The challenge at this site is to cover exposed methionines and other greasy side chains while accommodating the lysines, glutamates and histidines among them. The target is the IIA component of a glucose-subfamily PTS system from Thomasclavelia ramosa, and the binder is a nanobody. Every structure and binding effect here is computed rather than measured, and may be mistaken.

Target: MLNLFKKKSKSVEVLAPLTGTTLSIEEVPDPVFSEKMMGEGIAIKPTTDTVVAPFKGTVKMLMPNSGHAVGLLSEDGLEILIHVGMDTVSLEGEGFEVLTEVEAKVESGDPLIKFDEAFLKSKEMDTLTMVVVTNPGDFQPEQFLTNKEVKAANDPIMVYKK

Starting nanobody: QVQLVESGGGLVQAGASLRLSCAASGSIFDLPFVFMGWYRQAPGKQRELVAAINTESGSTNYADSVKGRFTISRDRAKNMVYLQMNSLKPEDTAVYYCNFVGPLYRGAFQSWGQGTQVTVSS

In silico complex, binder last:
């Protein structure tokens, strides 16, 4: 009698934090992102201006003087960084509104950061937004949903399993 | 501003080992979302990522060309990052730069060290 006990894979989805079009992180014109120094990820060309929580979790990091990035920890232990634009730290908060606080509990779709697209454009700054898994915990990447039209808090952009 | 100081470069024969060190100023290793790593630039080539480490979790990432030969590590208490380079090849000859990336740091998303030369002769 063969007695096999297989552990079921646990799968978690990272939803889109913005409505827009996904592209490979490797296409980002900044080698810190494109060479995955901070981990695997995906980018979004947004058509909306409010970054929302991609899962249930906790806000772990905000940029106190610039407001262009947010770090999150999911309930499942996935740590992500959402970074609006490239070199946007140099704006020193102009064009960004932080809508949450460090250690806030969030649900999928809760607003985190609002940005002024017209202002960023006037400064010749890209709104391309990077979503990077900075600590996957015990999870491994399963899928990156690149070149897709996605709706914020509705459509997955990344799937991780363990 | 985070200051980075590299050491440990030099001239070695193929097959030898070297250990690079990078000292970071400040108590940055307890902060979330901080990454340190090594890039290298050979003459006439673009700077390329060699290895990176999440300083809080210890999670690592390596270029394919160095996997199995190089090991990145950190000492959180000393604000140090190390690159152990084993089985060195002539194509590893480059200036190696320590790099810091941290979205919390004032005025800069990243910082670079001055570089340290590694030369591997045949």
């Amino acid at each position: 009698m063969l007695n096999l006990f297989k552990k079921k894979s646990k799968s978690v989805e990272v939803l889109a934090p913005l409505t827009g079009t996904t592209l490979s992180i490797e296409e980002v014109p900044d080698p810190v992102f494109s060479e995955k120094m901070m981990g695997e990820g995906i980018a979004i060309k947004p058509t909306t201006d409010t970054v929302v929580a991609p899962f249930k979790g906790t806000v772990k990091m905000l940029m106190p003087n610039s407001g262009h990035a947010v770090g999150l920890l999911s309930e499942d232990g996935l740590e992500i960084l959402i970074h609006v634009g490239m070199d946007t730290v140099s704006l020193e908060g102009e064009g960004f509104e932080v809508l949450t606080e460090v250690e806030a509990k969030v649900e999928s779709g809760d607003p985190l950061i609002k940005f002024d697209e017209a202002f960023l454009k006037s400064k010749e700054m890209d709104t391309l937004t990077m979503v990077v898994v900075t600590n996957p915990g015990d999870f491994q990447p399963e899928q990156f949903l690149t070149n897709k039209e996605v709706k914020a808090a509705n459509d997955p952009i990344m799937v991780y399993k363990k | 501003q985070v200051q980075l100081v590299e050491s440990g470069g030099g001239l070695v024969q193929a097959g030898a080992s070297l250990r690079l060190s990078c000292a970071a100023s400040g108590s940055i290793f307890d902060l979330p979302f901080v990454f340190m790593g090594w890039y290298r630039q050979a003459p006439g080539k673009q700077r390329e990522l060699v290895a990176a480490i999440n300083t809080e979790s210890g999670s690592t990432n390596y270029a394919d060309s160095v996997k199995g030969r190089f090991t990145i590590s950190r000492d959180r208490a000393k604000n140090m990052v190390y690159l152990q380079m084993n089985s060195l090849k002539p194509e590893d000859t480059a200036v190696y730069y320590c790099n810091f990336v941290g979205p919390l740091y004032r005025g800069a998303f990243q910082s670079w060290g001055q570089g340290t030369q590694v030369t591997v002769s045949s």

Numbering runs sequentially along each chain, without an antibody scheme. Substitutions are always in the binder, and each candidate is compared with the template, the best design so far.

At the outset, binder F33 and F35 in CDR1 lie against a surface including target M38, M61, L81 and T134. CDR3 reaches target V32, M63 and H83, while framework, CDR2 and CDR3 residues surround target M37.

## Candidate 1

S57→L in CDR2 yields a tighter predicted binder. Serine only grazes target N135, whereas leucine rests against it. Binder N54 loses its hydrogen bond to the target T134 backbone, but binder E56 escapes the like charge of target E79, and binder F109 gains target M63 and L81. The benefit may therefore be partly indirect. This becomes the template.

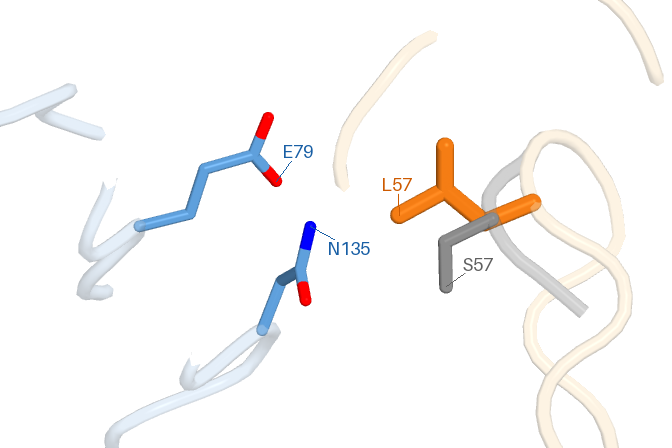
S57→L near target E79 and N135, with the old side chain gray, the new one orange and target residues blue. Dashes in these pictures mark polar contacts in a single prediction; the text goes by what most predictions agree on, which may be fewer bonds.

## Candidate 2

With N54→Q in CDR2 and L104→F in CDR3, predicted binding weakens sharply. Glutamine trades a glancing contact with target T134 for a hydrogen bond to target E79, and phenylalanine reaches target M61 where leucine brushed M63. Meanwhile binder F33 loses target K60 and binder V101 loses target M38, which may outweigh the gains. The template stays.

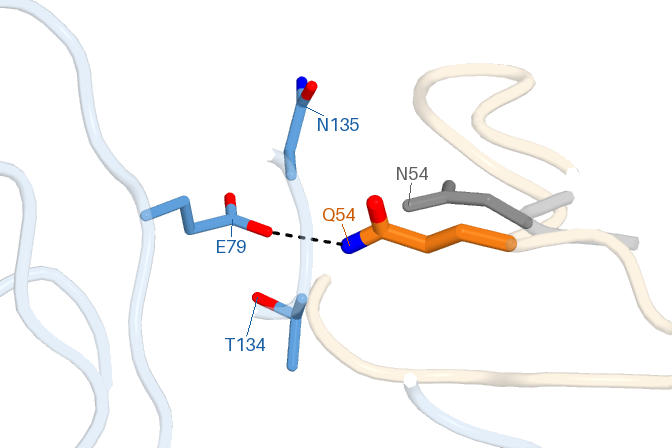
N54→Q with target E79, T134 and N135.

## Candidate 3

The modelled interaction suffers badly with G37→L in CDR1 plus G102→W and F109→H in CDR3. Tryptophan finds target M61, but L37 makes no lasting contact, and H109 gives up phenylalanine's hold on target M38, M63, L81 and H83. The binder repositions. Polar histidine plausibly suits that greasy patch poorly, though the other substitutions could share the blame.

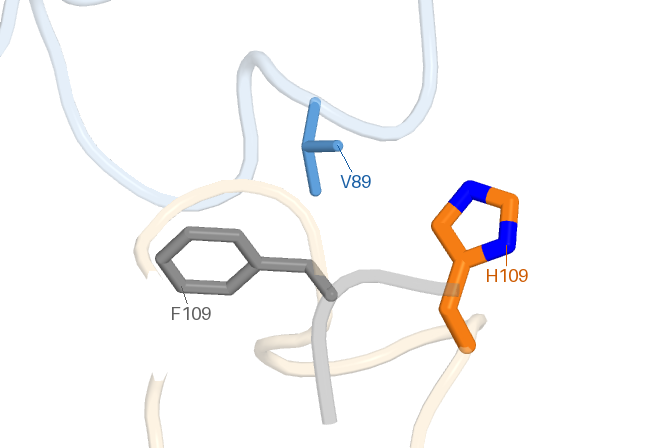
F109→H near target V89, with the old binder superimposed on the new pose.

## Candidate 4

V101→H in CDR3 yields a far looser predicted binder. Valine nestles among target V32, M37 and M38; with histidine, no reliable binding arrangement emerges. This is a lone substitution, and the likely reading is that the spot needs something compact and nonpolar.

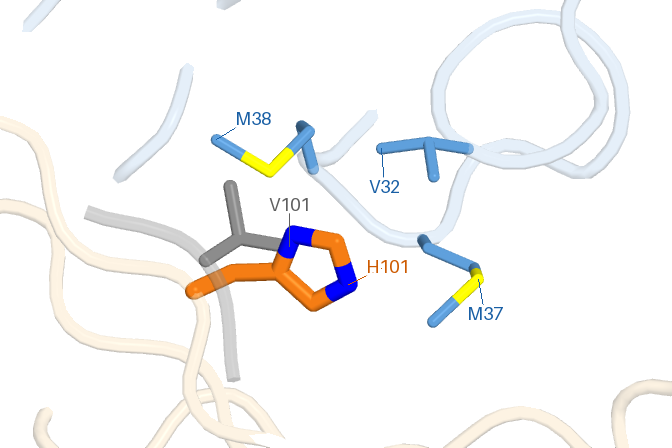
V101→H with target V32, M37 and M38.

## Candidate 5

With L104→F alone, predicted binding weakens. The ring merely skims target M63, as leucine does, and binder F109 adds a contact with target F33. These contacts do not explain the decline.

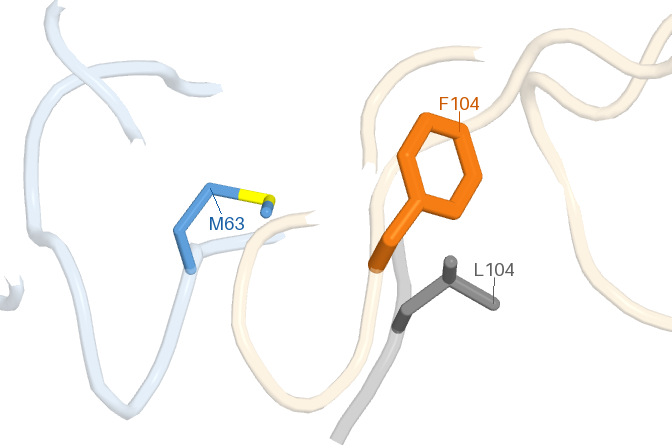
L104→F beside target M63.

## Candidate 6

The computed interaction suffers with N54→Q alone. The longer amide only brushes target E79 and T134, without candidate 2's hydrogen bond, and binder F33 again loses target K60. The extra length seems to disturb its surroundings for little return. Both halves of candidate 2 are thus unfavorable separately on this template.

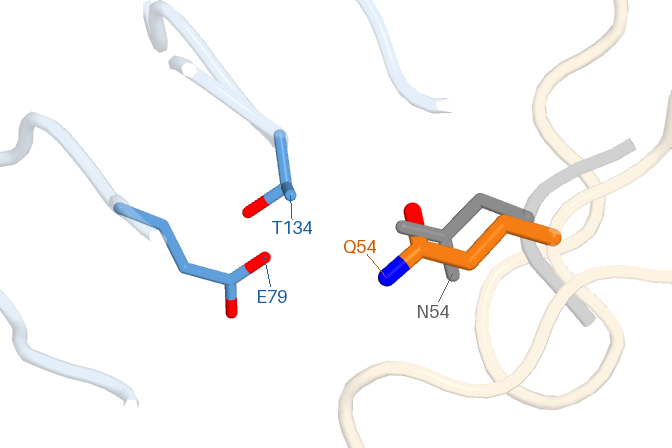
N54→Q beside target E79 and T134.

## Candidate 7

P103→E and F109→Y, both in CDR3, yield a much looser predicted binder. Glutamate exchanges proline's contact with target M61 for M63 and hydrogen bonds to H68 and H83. Tyrosine, however, leaves the patch that phenylalanine covered and only grazes target V32, as the binder settles differently. The new polar bonds apparently cannot repay the lost packing.

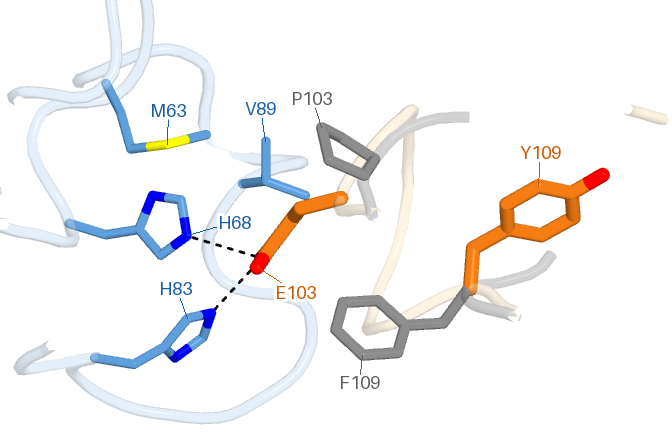
P103→E and F109→Y with target M63, H68, H83 and V89, the old binder superimposed on the new pose.

## Candidate 8

With S59→V in CDR2 plus L104→F and G107→E in CDR3, predicted binding weakens. Valine gains a faint contact with target N135, and glutamate, like glycine, only skirts target V89. F104 reaches target M61, but binder F109 releases target M63 and L81, so the packing looks traded rather than added.

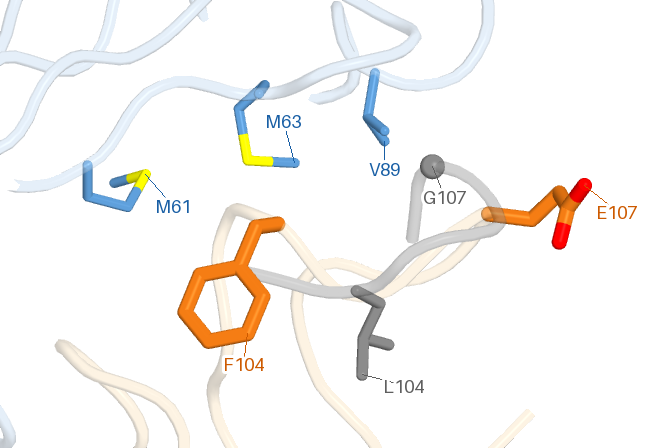
G107→E and L104→F with target M61, M63 and V89.

## Candidate 9

The modelled interaction suffers greatly with F35→K in CDR1 and F109→L. Lysine keeps target M38 but drops T134, and leucine holds none of F109's partners. The binder moves, costing framework Y39 and L49 their hydrogen bonds to target P31 and E35. Removing both rings probably strips too much hydrophobic cover. Candidate 1 remains the template.

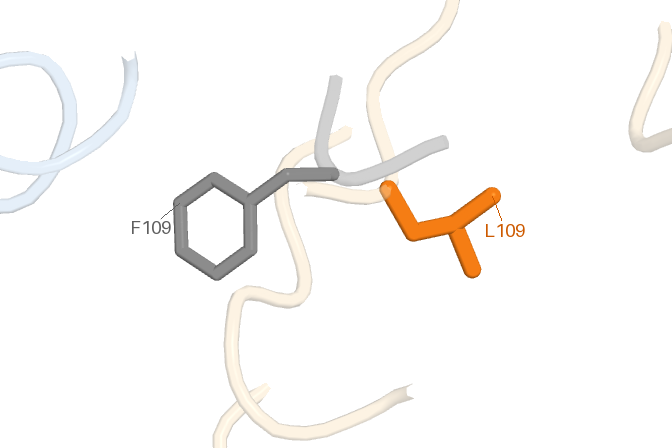
F109→L, with the old binder superimposed on the new pose and no target residue near enough to draw.

## Candidate 10

S59→V, G102→D and L104→F yield a tighter predicted binder. The nanobody reseats, and F104 now spreads across target M61, M63, A69, V70 and L81, a good setting for an aromatic ring. V59 meets target N135, and binder E56 forms a salt bridge with target K60, albeit near E79 again. Binder Y39 loses target P31, and binder F109 now lies by target V32.

D102, like the glycine before it, has no persistent target partner. Candidate 8 shares the other two substitutions, so aspartate may reshape CDR3, but that candidate's G107→E clouds the comparison. All three substitutions enter the template.

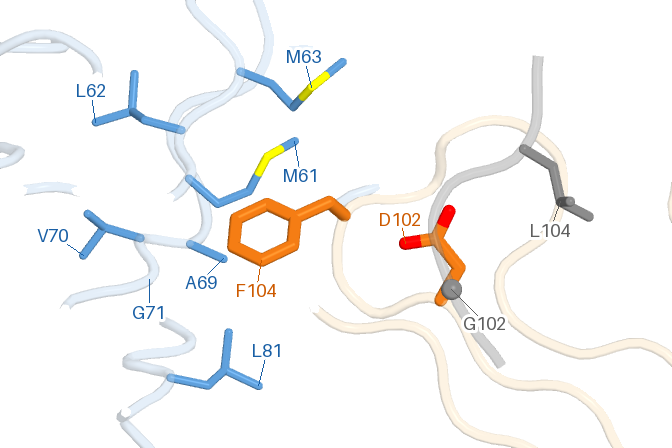
L104→F and G102→D with target M61, M63, A69, V70 and L81, the old binder superimposed on the new pose.

## Candidate 11

With P103→I and F109→M, predicted binding weakens. Isoleucine retains proline's contacts with target M38 and L81 and its backbone hydrogen bond to H68, and adds H83. Methionine lies against target V89 instead of V32. The salt bridge from binder E56 disappears, and losing proline's rigidity may also matter.

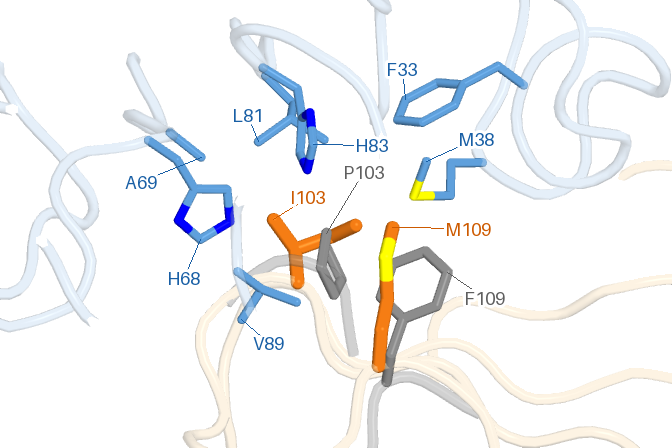
P103→I and F109→M with target M38, H68, L81, H83 and V89.

## Candidate 12

The computed interaction suffers severely with N61→Y in CDR2 plus Y105→M and F109→G in CDR3. No dependable complex is obtained. In the template, N61 sits lightly against target K36 through G39, where tyrosine might not fit, while Y105 and F109 cover target V89 and V32 respectively. Crowding and lost packing are both plausible causes.

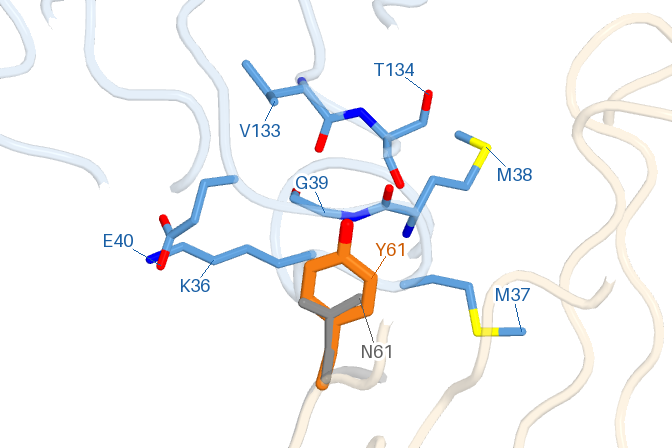
N61→Y near target K36, M37, M38 and G39, with the variant superimposed on the earlier design's pose.

## Candidate 13

L57→S, a reversion, and Y105→R yield a tighter predicted binder. Both positions loosen their own contacts, with target N135 and V89 respectively. Yet binder N54 recovers its hydrogen bond to the target T134 backbone, and binder V59 reaches target P136. Serine may let CDR2 settle better in this pose, although arginine's share cannot be separated. Both are carried forward.

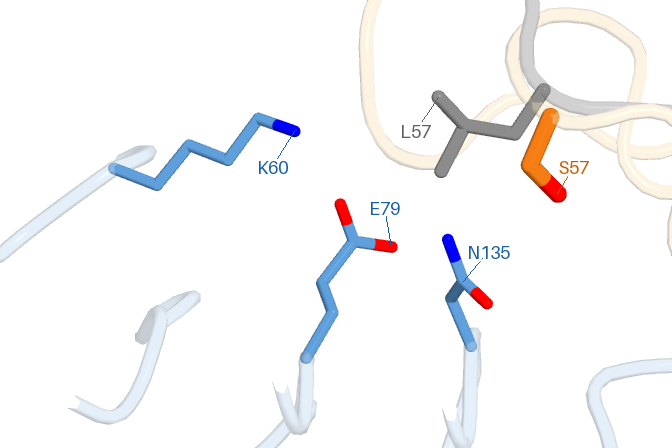
L57→S with target K60, E79 and N135.

## Candidate 14

With F33→W and F104→L, predicted binding weakens sharply. Tryptophan keeps much of phenylalanine's footprint but loses target K60 and M61. Leucine touches target M61 and M63, giving up A69, V70, L81 and a backbone hydrogen bond to S66. Binder E56's salt bridge also goes. The two phenylalanines seem to fit this pose better, though their contributions are not isolated.

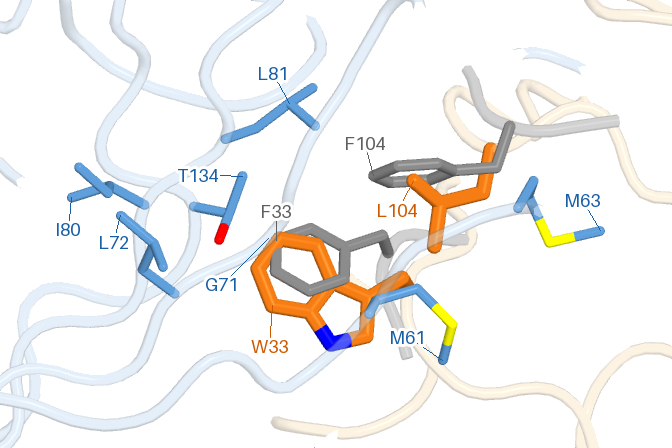
F33→W and F104→L with target M61, M63, G71, I80, L81 and T134.

## Candidate 15

The modelled interaction suffers heavily with E56→D, F104→S and F109→Y. Aspartate, probably too short, misses target K60. Serine contacts only target M63, vacating the ring's broad seat, and binder P103 loses its hydrogen bond to target H68. Tyrosine keeps target V32 and bonds to D30, apparently too little compensation.

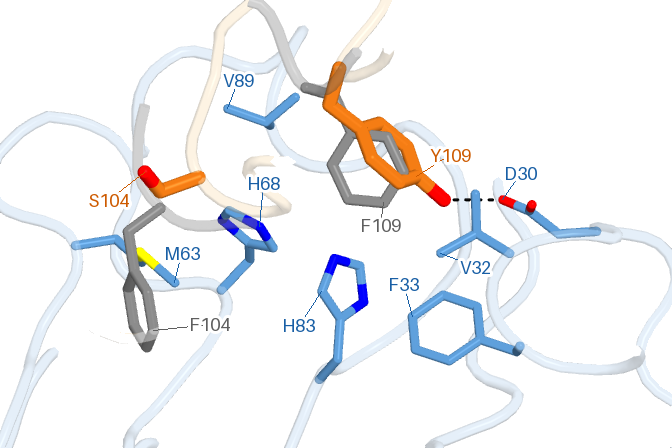
F104→S and F109→Y with target D30, V32, M63, H68 and V89.

## What this target wants

The best design is candidate 13, carrying S59→V, G102→D, L104→F and Y105→R. Its interface is confidently modelled, and it is predicted to bind far better than the start.

Final nanobody: QVQLVESGGGLVQAGASLRLSCAASGSIFDLPFVFMGWYRQAPGKQRELVAAINTESGVTNYADSVKGRFTISRDRAKNMVYLQMNSLKPEDTAVYYCNFVDPFRRGAFQSWGQGTQVTVSS

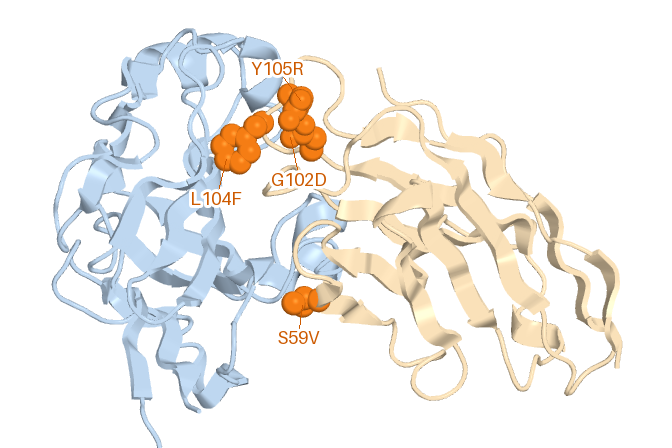
The final complex, with the target pale blue, the binder pale orange and side chains that differ from the start as orange spheres.

The predictions favor a hydrophobic center. Binder F33 and F104 cover the strand surface around target M61 and L81, F35 and P103 meet target M38, and compact V101 fits among target V32, M37 and M38. The ring at 104 pays off only in the reseated pose that accompanies V59 and D102. Binder F109 covers target V32 and V89, and every candidate replacing it fares worse, though always alongside other substitutions.

At the rim, the models favor polar side chains of the right reach: binder N54 and N61 for the backbones of target T134 and K36, and binder E56 and R106 for salt bridges with target K60 and E92. They argue against histidine at binder position 101, glutamine at 54, and buying new hydrogen bonds at the expense of central packing.